Biochemist: In the starting model, one lysine of the target is ringed by aspartates from the binder. The target is a bacterial Pleckstrin homology domain-containing protein from Bacillaceae, and the binder is a nanobody.

Target: MRFIAQHPYIKVSRQIKWTEQKIIEEELSLILYEDRIETQFHVHYIRDVWDVSYKSTSAGTGLLYLHTRSGVNAFYVKQNPSQFIDHFIKIKASL

Starting nanobody, numbered sequentially along the chain: EVQLVESGGGVVQPGGSLRLSCVASRIPYVILVMAWYRQTPGNQRDWLATIDIDGDTNYADSVKGRFTVSRDNAKNTVYLQMNSLRPEDTALYYCRDAVNDYWGQGTLVTVSS

Co-folded model of the target and the binder:
């Protein structure tokens, strides 16, 4: 494993099982490598990521943003991603 | 299961305005981050704007100052106010739940004389 850092994020979905609706929270990982950030279904090359930022909303949720050439990608996080962001900043500064 | 439905597209003259709506239905939660995109034939979808649950916004440089995103959390609806429209704004406009990656079907905006 050659990853630099990782941080958990939550994907929220709806499941209908028999006659009831359930909110399903699936825990996934953002994985930082020297050249990219990997998510469940996407790869974001560091050269295309302008910034990574974090906001705690008034609803008590955490949002991690990837500011990329193709737009803003948002991730629901339950822990402050400051260490992940610090690692990203160091990688970005060395380019 | 989750449905995002855009509306408000149409034909407008250069310099005109349109207001797009995106209604989210069949969701047991308030959408944390909603985004607007647009697409022309043969091209990738272009990000335009993002709004979070607190109303904090970000805009692409190409639309900053002309487009305004807003939301009504009670209706689970997000709006895109488009002013000073130009022919290059002609596109299919999509809303997206950016956290959970759900897309609407799109609404067509045509800016032509």
């Amino acid at each position: 494993m050659r990853f630099i850092a990782q941080h958990p994020y939550i994907k929220v979905s709806r499941q209908i099982k028999w006659t009831e609706q359930k909110i399903i929270e699936e825990e996934l990982s953002l994985i930082l490598y020297e050249d990219r950030i990997e998510t469940q279904f996407h790869v974001h090359y560091i050269r295309d990521v302008w910034d990574v930022s974090y906001k705690s909303t008034s609803a008590g949720t955490g949002l991690l943003y990837l500011h990329t050439r193709s737009g803003v990608n948002a991730f629901y996080v339950k822990q402050n991603p400051s260490q992940f962001i610090d690692h990203f900043i160091k990688i970005k500064a060395s380019l | 299961e989750v449905q995002l439905v855009e509306s408000g597209g149409g034909v407008v003259q250069p310099g005109g305005s349109l207001r797009l709506s995106c209604v989210a239905s069949r969701i047991p939660y308030v959408i944390l981050v909603m985004a607007w995109y647009r697409q022309t034939p043969g091209n990738q979808r272009d990000w335009l704007a993002t709004i979070d649950i607190d109303g904090d916004t970000n805009y692409a440089d190409s639309v900053k100052g002309r487009f305004t995103v807003s939301r009504d959390n009670a209706k689970n609806t997000v709006y895109l106010q488009m002013n000073s429209l130009r022919p290059e704004d002609t596109a299919l406009y999509y809303c997206r739940d950016a956290v959970n990656d759900y897309w609407g079907q799109g609404t067509l905006v045509t800016v032509s004389s």

Structural biologist: That is target Lys55, on a site made mostly of strands. Every structure and outcome here is a computed prediction, with no assay behind it. Each mutant is built on the best design so far, the incumbent, and compared with it.

Biochemist: Take Y29F/N100W. Binder Tyr29, in CDR1, and Asn100, in CDR3, both touch target Val12, and Asn100 hydrogen-bonds to its backbone. Can this mutant out-bind the starting design?

Structural biologist: No, it is predicted to fall short. Phe29 makes no lasting contact, while Trp100 lies against target Lys11 and Val12 without the hydrogen bond. Either loss could be responsible.

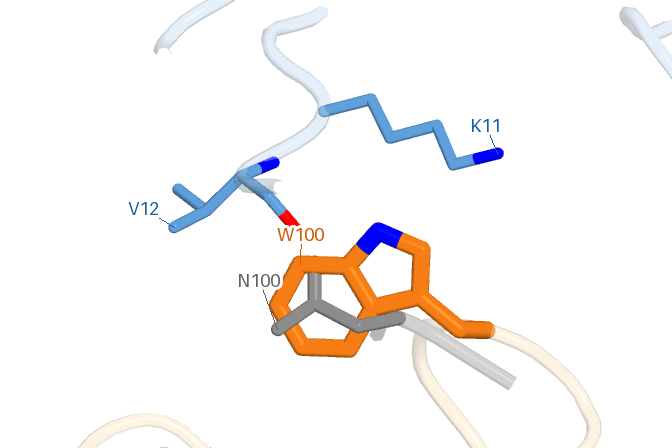
N100W beside target Lys11 and Val12, with the old side chain gray, the new one orange and target residues blue. Only one of the repeated predictions is pictured each time, with dashes for its possible hydrogen bonds; the text counts only contacts that most of the models share.

Biochemist: In L32N/N100Y, Asn100 changes along with CDR1's Leu32, which rests on target Thr61, Leu63 and Tyr76. How does it fare?

Structural biologist: Worse, by prediction. Tyr100 keeps the bond to the Val12 backbone. Asn32 hydrogen-bonds to Tyr76 but leaves Thr61 and Leu63, plausibly a poor trade, though the mutations aren't separated.

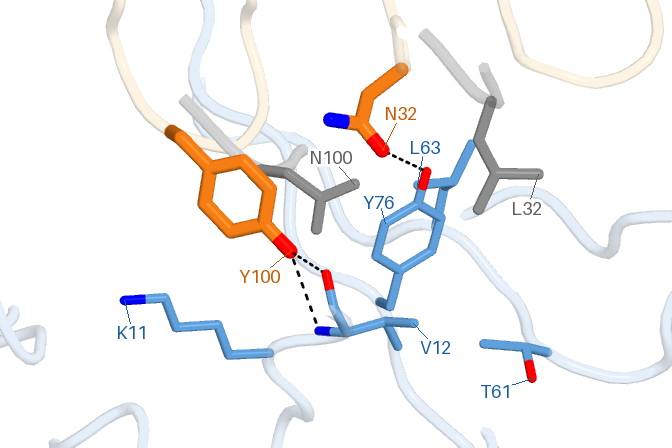
L32N and N100Y with target Lys11, Val12, Thr61, Leu63 and Tyr76.

Biochemist: Binder Asp52, in CDR2, forms a salt bridge with Lys55. Is D52M deleterious?

Structural biologist: No, it is predicted to be neutral, so Asp52 stays. Methionine gives up the bridge and settles against target Tyr65 and Val72. That nonpolar contact may compensate.

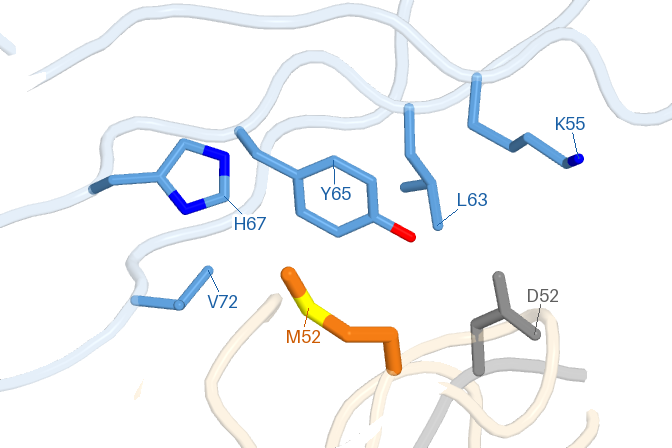
D52M with target Lys55, Leu63, Tyr65, His67 and Val72.

Biochemist: L32W changes only the leucine on Thr61, Leu63 and Tyr76. Does it compromise recognition?

Structural biologist: Yes, in the model it does. Tryptophan keeps Tyr76 but reaches target Thr57 and Ala59 instead of Thr61 and Leu63. The ring is probably too large for leucine's seat.

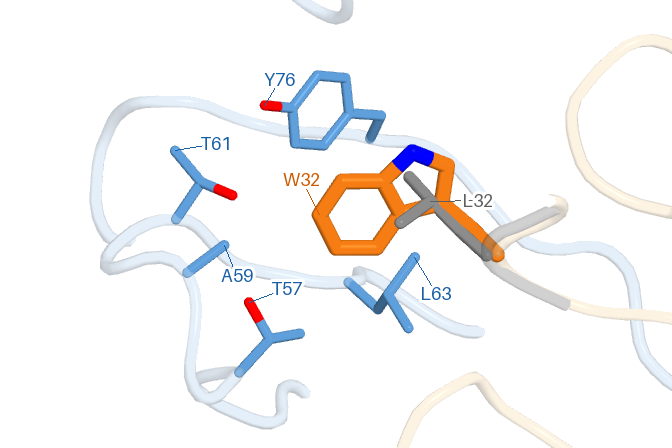
L32W with target Thr57, Ala59, Thr61, Leu63 and Tyr76.

Biochemist: In CDR2, Ile53 and Asp54 both touch target Thr57. Asp54 also pairs with Lys55 and hydrogen-bonds to the side chain and backbone of target Ser58. Weaker or stronger with I53T/D54N?

Structural biologist: Predicted to be much weaker, with no reliable binding geometry. The pair removes a charge and some nonpolar surface, and either might matter.

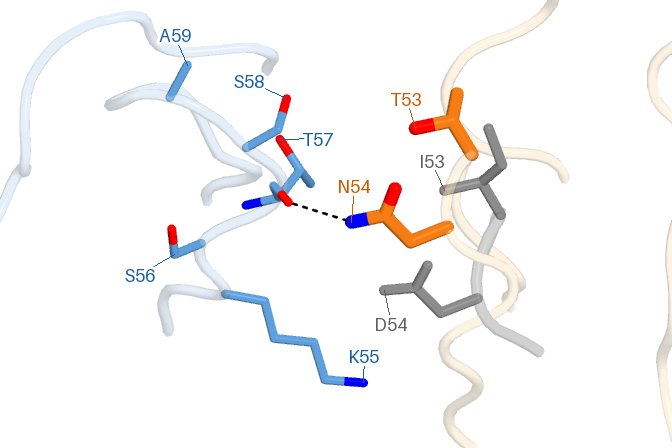
I53T and D54N with target residues Lys55 through Ala59.

Biochemist: Binder Ala98, in CDR3, only grazes target Ala74. Is binding lost with A98Q?

Structural biologist: No, predicted binding improves, and this becomes the incumbent. Gln98 hydrogen-bonds to the backbone of target Val72 and lies against Asn73, while binder Asp101 gains a salt bridge to Lys11. The longer amide apparently reaches a strand backbone that alanine's methyl cannot bond to.

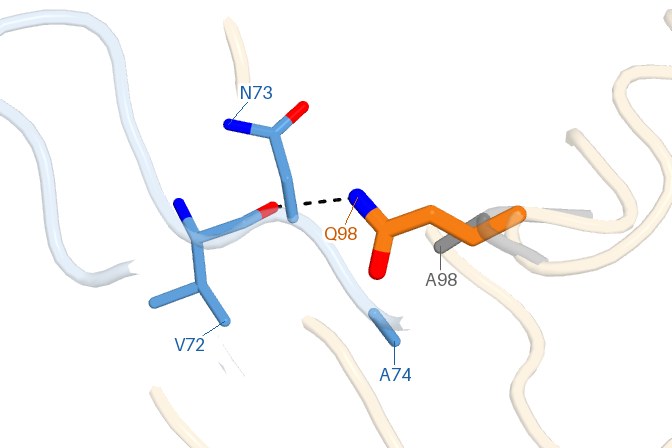
A98Q with target Val72, Asn73 and Ala74.

Biochemist: CDR1's Pro28 sits on target Arg14, Gln21 and Ile23, and CDR2's Asp56 pairs with Lys55. Can P28I/D56Y out-bind the incumbent?

Structural biologist: Yes, it is predicted to, and both mutations carry forward. Ile28 keeps proline's partners, and Tyr56 trades the salt bridge for packing against Lys55 and Tyr65. A ring suits lysine's hydrocarbon stem, but neither mutation can take sole credit.

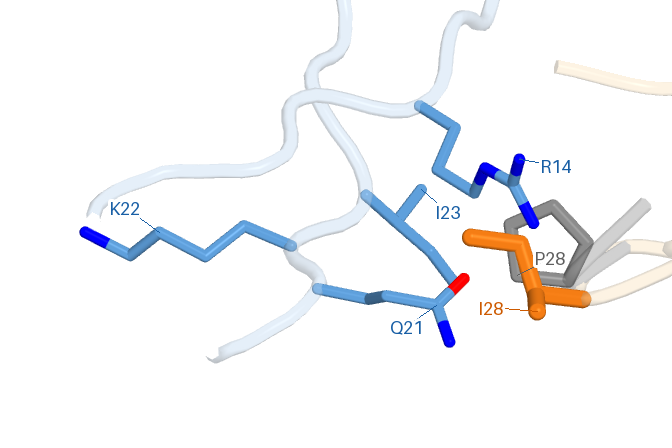
P28I with target Arg14, Gln21, Lys22 and Ile23.

Biochemist: D54E lengthens the aspartate that engages Lys55, Thr57 and Ser58. How does that fare?

Structural biologist: Far worse in the prediction, which finds no convincing placement for the binder. The charge is unchanged, so the site probably needs the carboxylate at aspartate's exact reach.

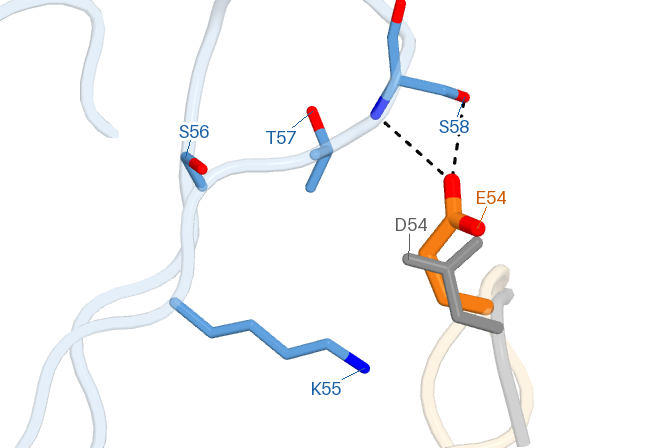
D54E with target Lys55, Ser56, Thr57 and Ser58.

Biochemist: Binder Val99, in CDR3, rests on target Ala74. Is V99A deleterious?

Structural biologist: Yes, severely so in the model. Ala99 touches Tyr76 instead. Valine's branched side chain may fill a nonpolar space that a lone methyl cannot.

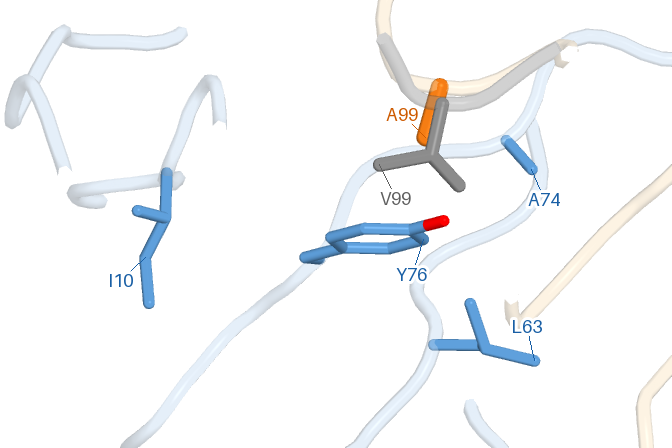
V99A with target Ile10, Leu63, Ala74 and Tyr76.

Biochemist: I28P/Y56S restores proline against Arg14, Gln21 and Ile23, and replaces the tyrosine on Lys55 and Tyr65. Is recognition compromised?

Structural biologist: Yes, predicted recognition drops sharply. Pro28 misses Gln21, and Ser56 hydrogen-bonds to Lys55 but loses the ring's packing. That suggests nonpolar contact matters at one or both positions.

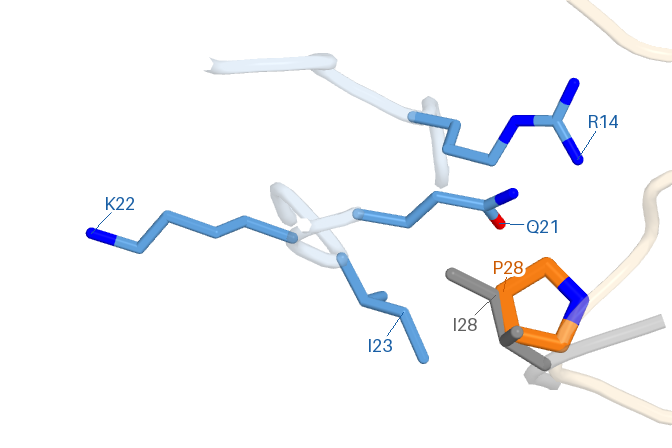
I28P with target Arg14, Gln21, Lys22 and Ile23.

Biochemist: Leu32 lies on Thr61, Leu63 and Tyr76, while Asp52 bridges to Lys55 and now touches Leu63. Weaker or stronger with L32R/D52Y?

Structural biologist: Much weaker by prediction, and no trustworthy complex emerges. Arginine would put charge on a largely nonpolar patch, and tyrosine might crowd it, but their effects can't be told apart.

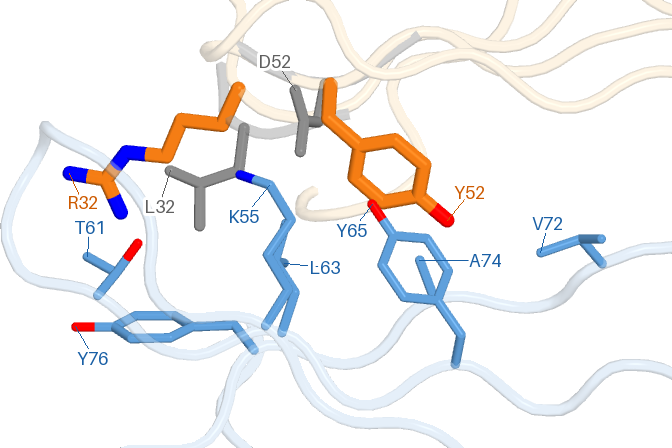
L32R and D52Y overlaid on the incumbent's pose, with target Lys55, Thr61, Leu63, Tyr65, Val72, Ala74 and Tyr76.

Biochemist: Y56Q/N100R replaces the ring on Lys55 and Tyr65 and the amide bonded to Val12. Is binding lost?

Structural biologist: Yes, predicted binding falls steeply, with no dependable pose. Losing the ring could be costly, as could bringing arginine near target Lys11.

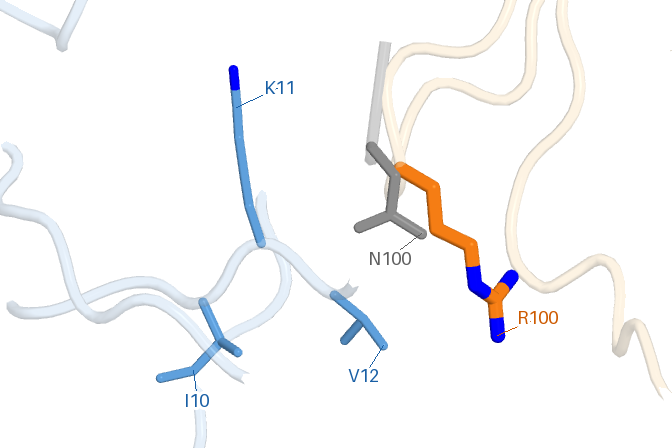
N100R overlaid on the incumbent's pose, with target Ile10, Lys11 and Val12.

Biochemist: Binder Arg26, in CDR1, just brushes target Arg14. Can R26N out-bind the incumbent?

Structural biologist: No, it ties in the prediction, so Arg26 stays. Asn26 hydrogen-bonds to Arg14 through its own backbone, which presumably asks little of the side chain.

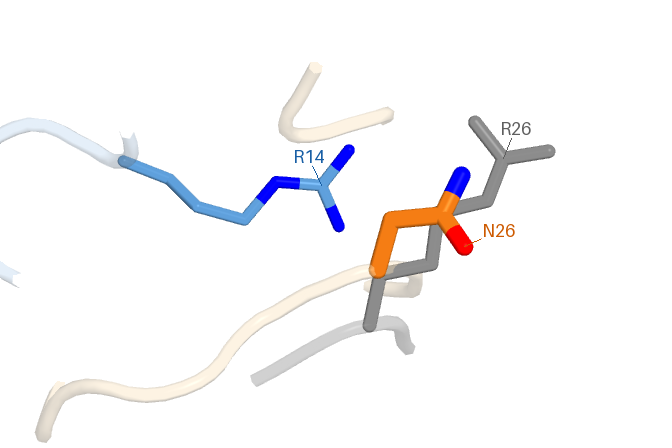
R26N beside target Arg14.

Biochemist: How does L32E fare, with glutamate for the leucine on Thr61, Leu63 and Tyr76?

Structural biologist: Far worse, as computed, and the model can't place the binder with confidence. Burying a carboxylate against that patch would likely cost hydration with little in return.

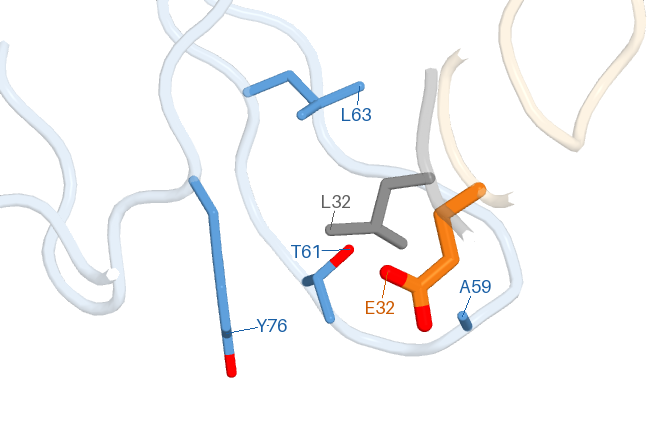
L32E overlaid on the incumbent's pose, with target Ala59, Thr61, Leu63 and Tyr76.

Biochemist: Is V99Q, at the valine on Ala74, deleterious?

Structural biologist: Yes, a large loss is predicted. Gln99 only skims Lys11, Ala74 and Tyr76, and neighboring binder Asn100 stops packing against Val12. A longer, polar side chain seems to fit no better than a smaller one.

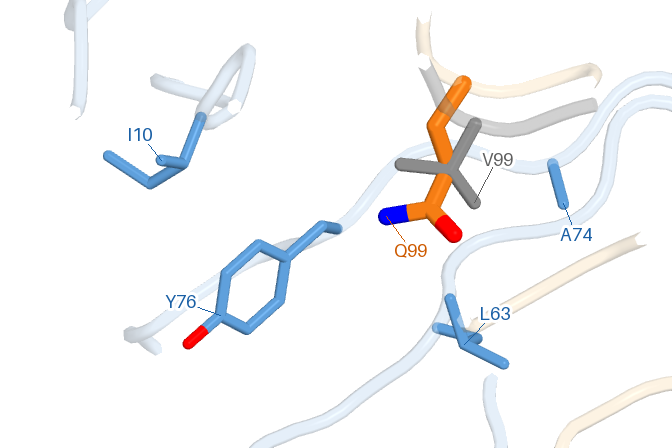
V99Q with target Ile10, Leu63, Ala74 and Tyr76.

Biochemist: R26G/D54V changes the arginine brushing Arg14 and the aspartate holding Lys55 and Ser58. Does it compromise recognition?

Structural biologist: Yes, heavily in the prediction, with no credible docking. Valine's side chain can form neither the salt bridge nor the hydrogen bonds, making it the likelier cause, although glycine could also loosen CDR1.

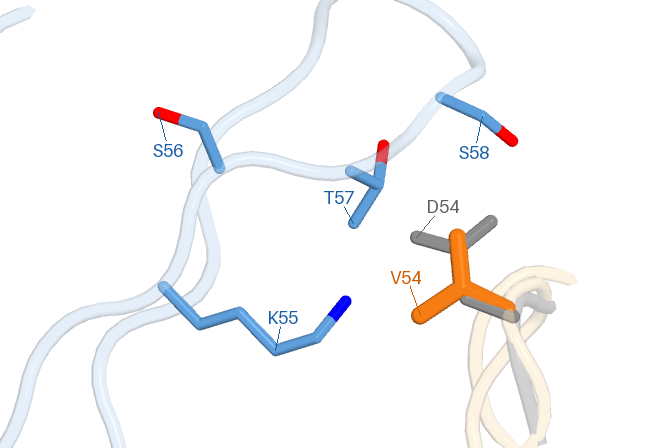
D54V overlaid on the incumbent's pose, with target Lys55, Ser56, Thr57 and Ser58.

Biochemist: Binder Tyr29 leans on Val12. Weaker or stronger with Y29R?

Structural biologist: Predicted weaker. Arg29 leaves Val12 for a salt bridge with target Glu25, and Val99 slips off Ala74. The new ion pair apparently doesn't repay the lost packing.

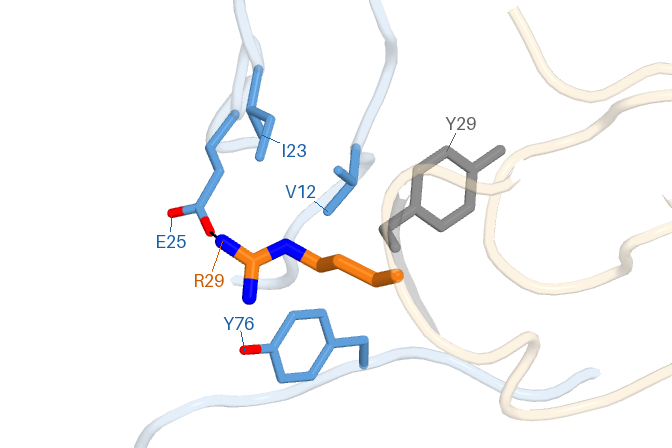
Y29R with target Val12, Ile23, Glu25 and Tyr76.

Biochemist: CDR2's Thr50 hardly reaches target Val72, and Val99 sits on Ala74. Is binding lost with T50M/V99K?

Structural biologist: Yes, computed binding declines greatly. Met50 meets Tyr65, and Lys99 touches Val12 and hydrogen-bonds to Tyr76, but Ile28 comes off Arg14 and Tyr56 off Lys55. The other position 99 mutants make lysine the suspect, without clearing methionine.

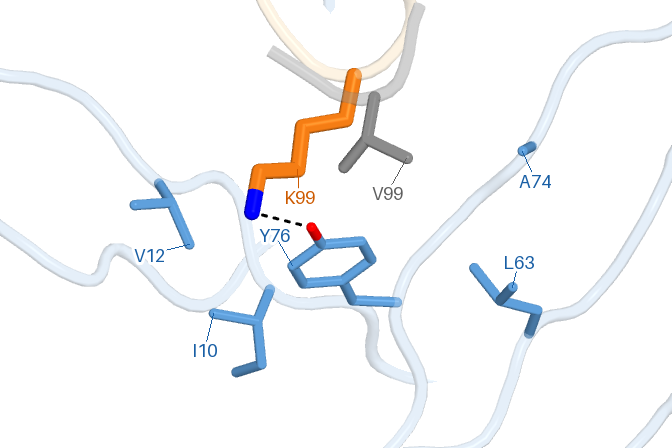
V99K with target Ile10, Val12, Leu63, Ala74 and Tyr76.

Biochemist: T50N changes only that threonine near Val72. Can it out-bind the incumbent?

Structural biologist: Yes, it is predicted to, and it is kept. Asn50 hydrogen-bonds to the Val72 backbone, as Gln98 does, probably because its amide reaches farther than threonine's hydroxyl. Val99 now rests on Tyr76 rather than Ala74, so the Ala74 contact alone can't explain why valine is preferred.

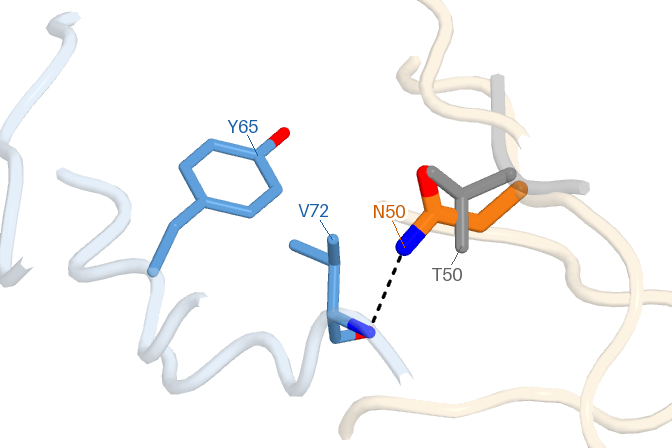
T50N with target Tyr65 and Val72.

Biochemist: Which design comes out best overall?

Structural biologist: The one carrying P28I, T50N, D56Y and A98Q. It is predicted to bind far better than the start, with a confidently modelled interface.

Final nanobody: EVQLVESGGGVVQPGGSLRLSCVASRIIYVILVMAWYRQTPGNQRDWLANIDIDGYTNYADSVKGRFTVSRDNAKNTVYLQMNSLRPEDTALYYCRDQVNDYWGQGTLVTVSS

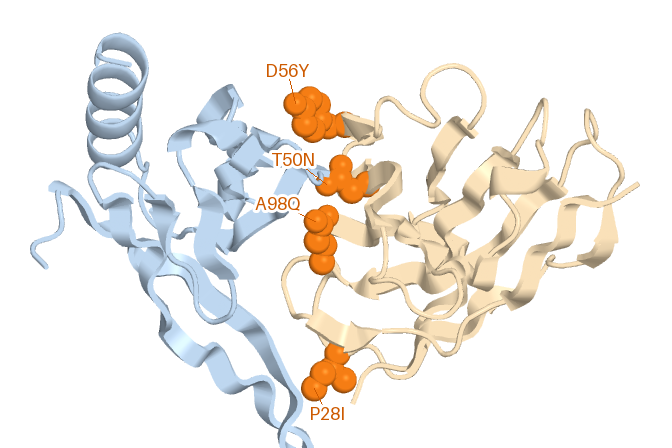
The final complex, with the target pale blue, the binder pale orange and the side chains that differ from the start as orange spheres.

Biochemist: So what does this target want from a binder?

Structural biologist: The predictions favor a short acid at binder position 54, facing target Lys55 and Ser58, and amides at 50 and 98 that reach the Val72 backbone. They also favor compact nonpolar side chains: Leu32 on Thr61, Leu63 and Tyr76, and Val99 near Ala74 and Tyr76.

Ile28 on Arg14, Gln21 and Ile23 and Tyr56 on Lys55 and Tyr65 are favored as a pair. Tyr29 and Asn100 are worth keeping at Val12, though Asn100 is never changed alone. Position 26 tolerates asparagine, and position 52 methionine.

The predictions argue against lengthening Asp54, putting charge or extra bulk at 32, shrinking Val99 or making it polar, and trading Tyr29's packing for a salt bridge.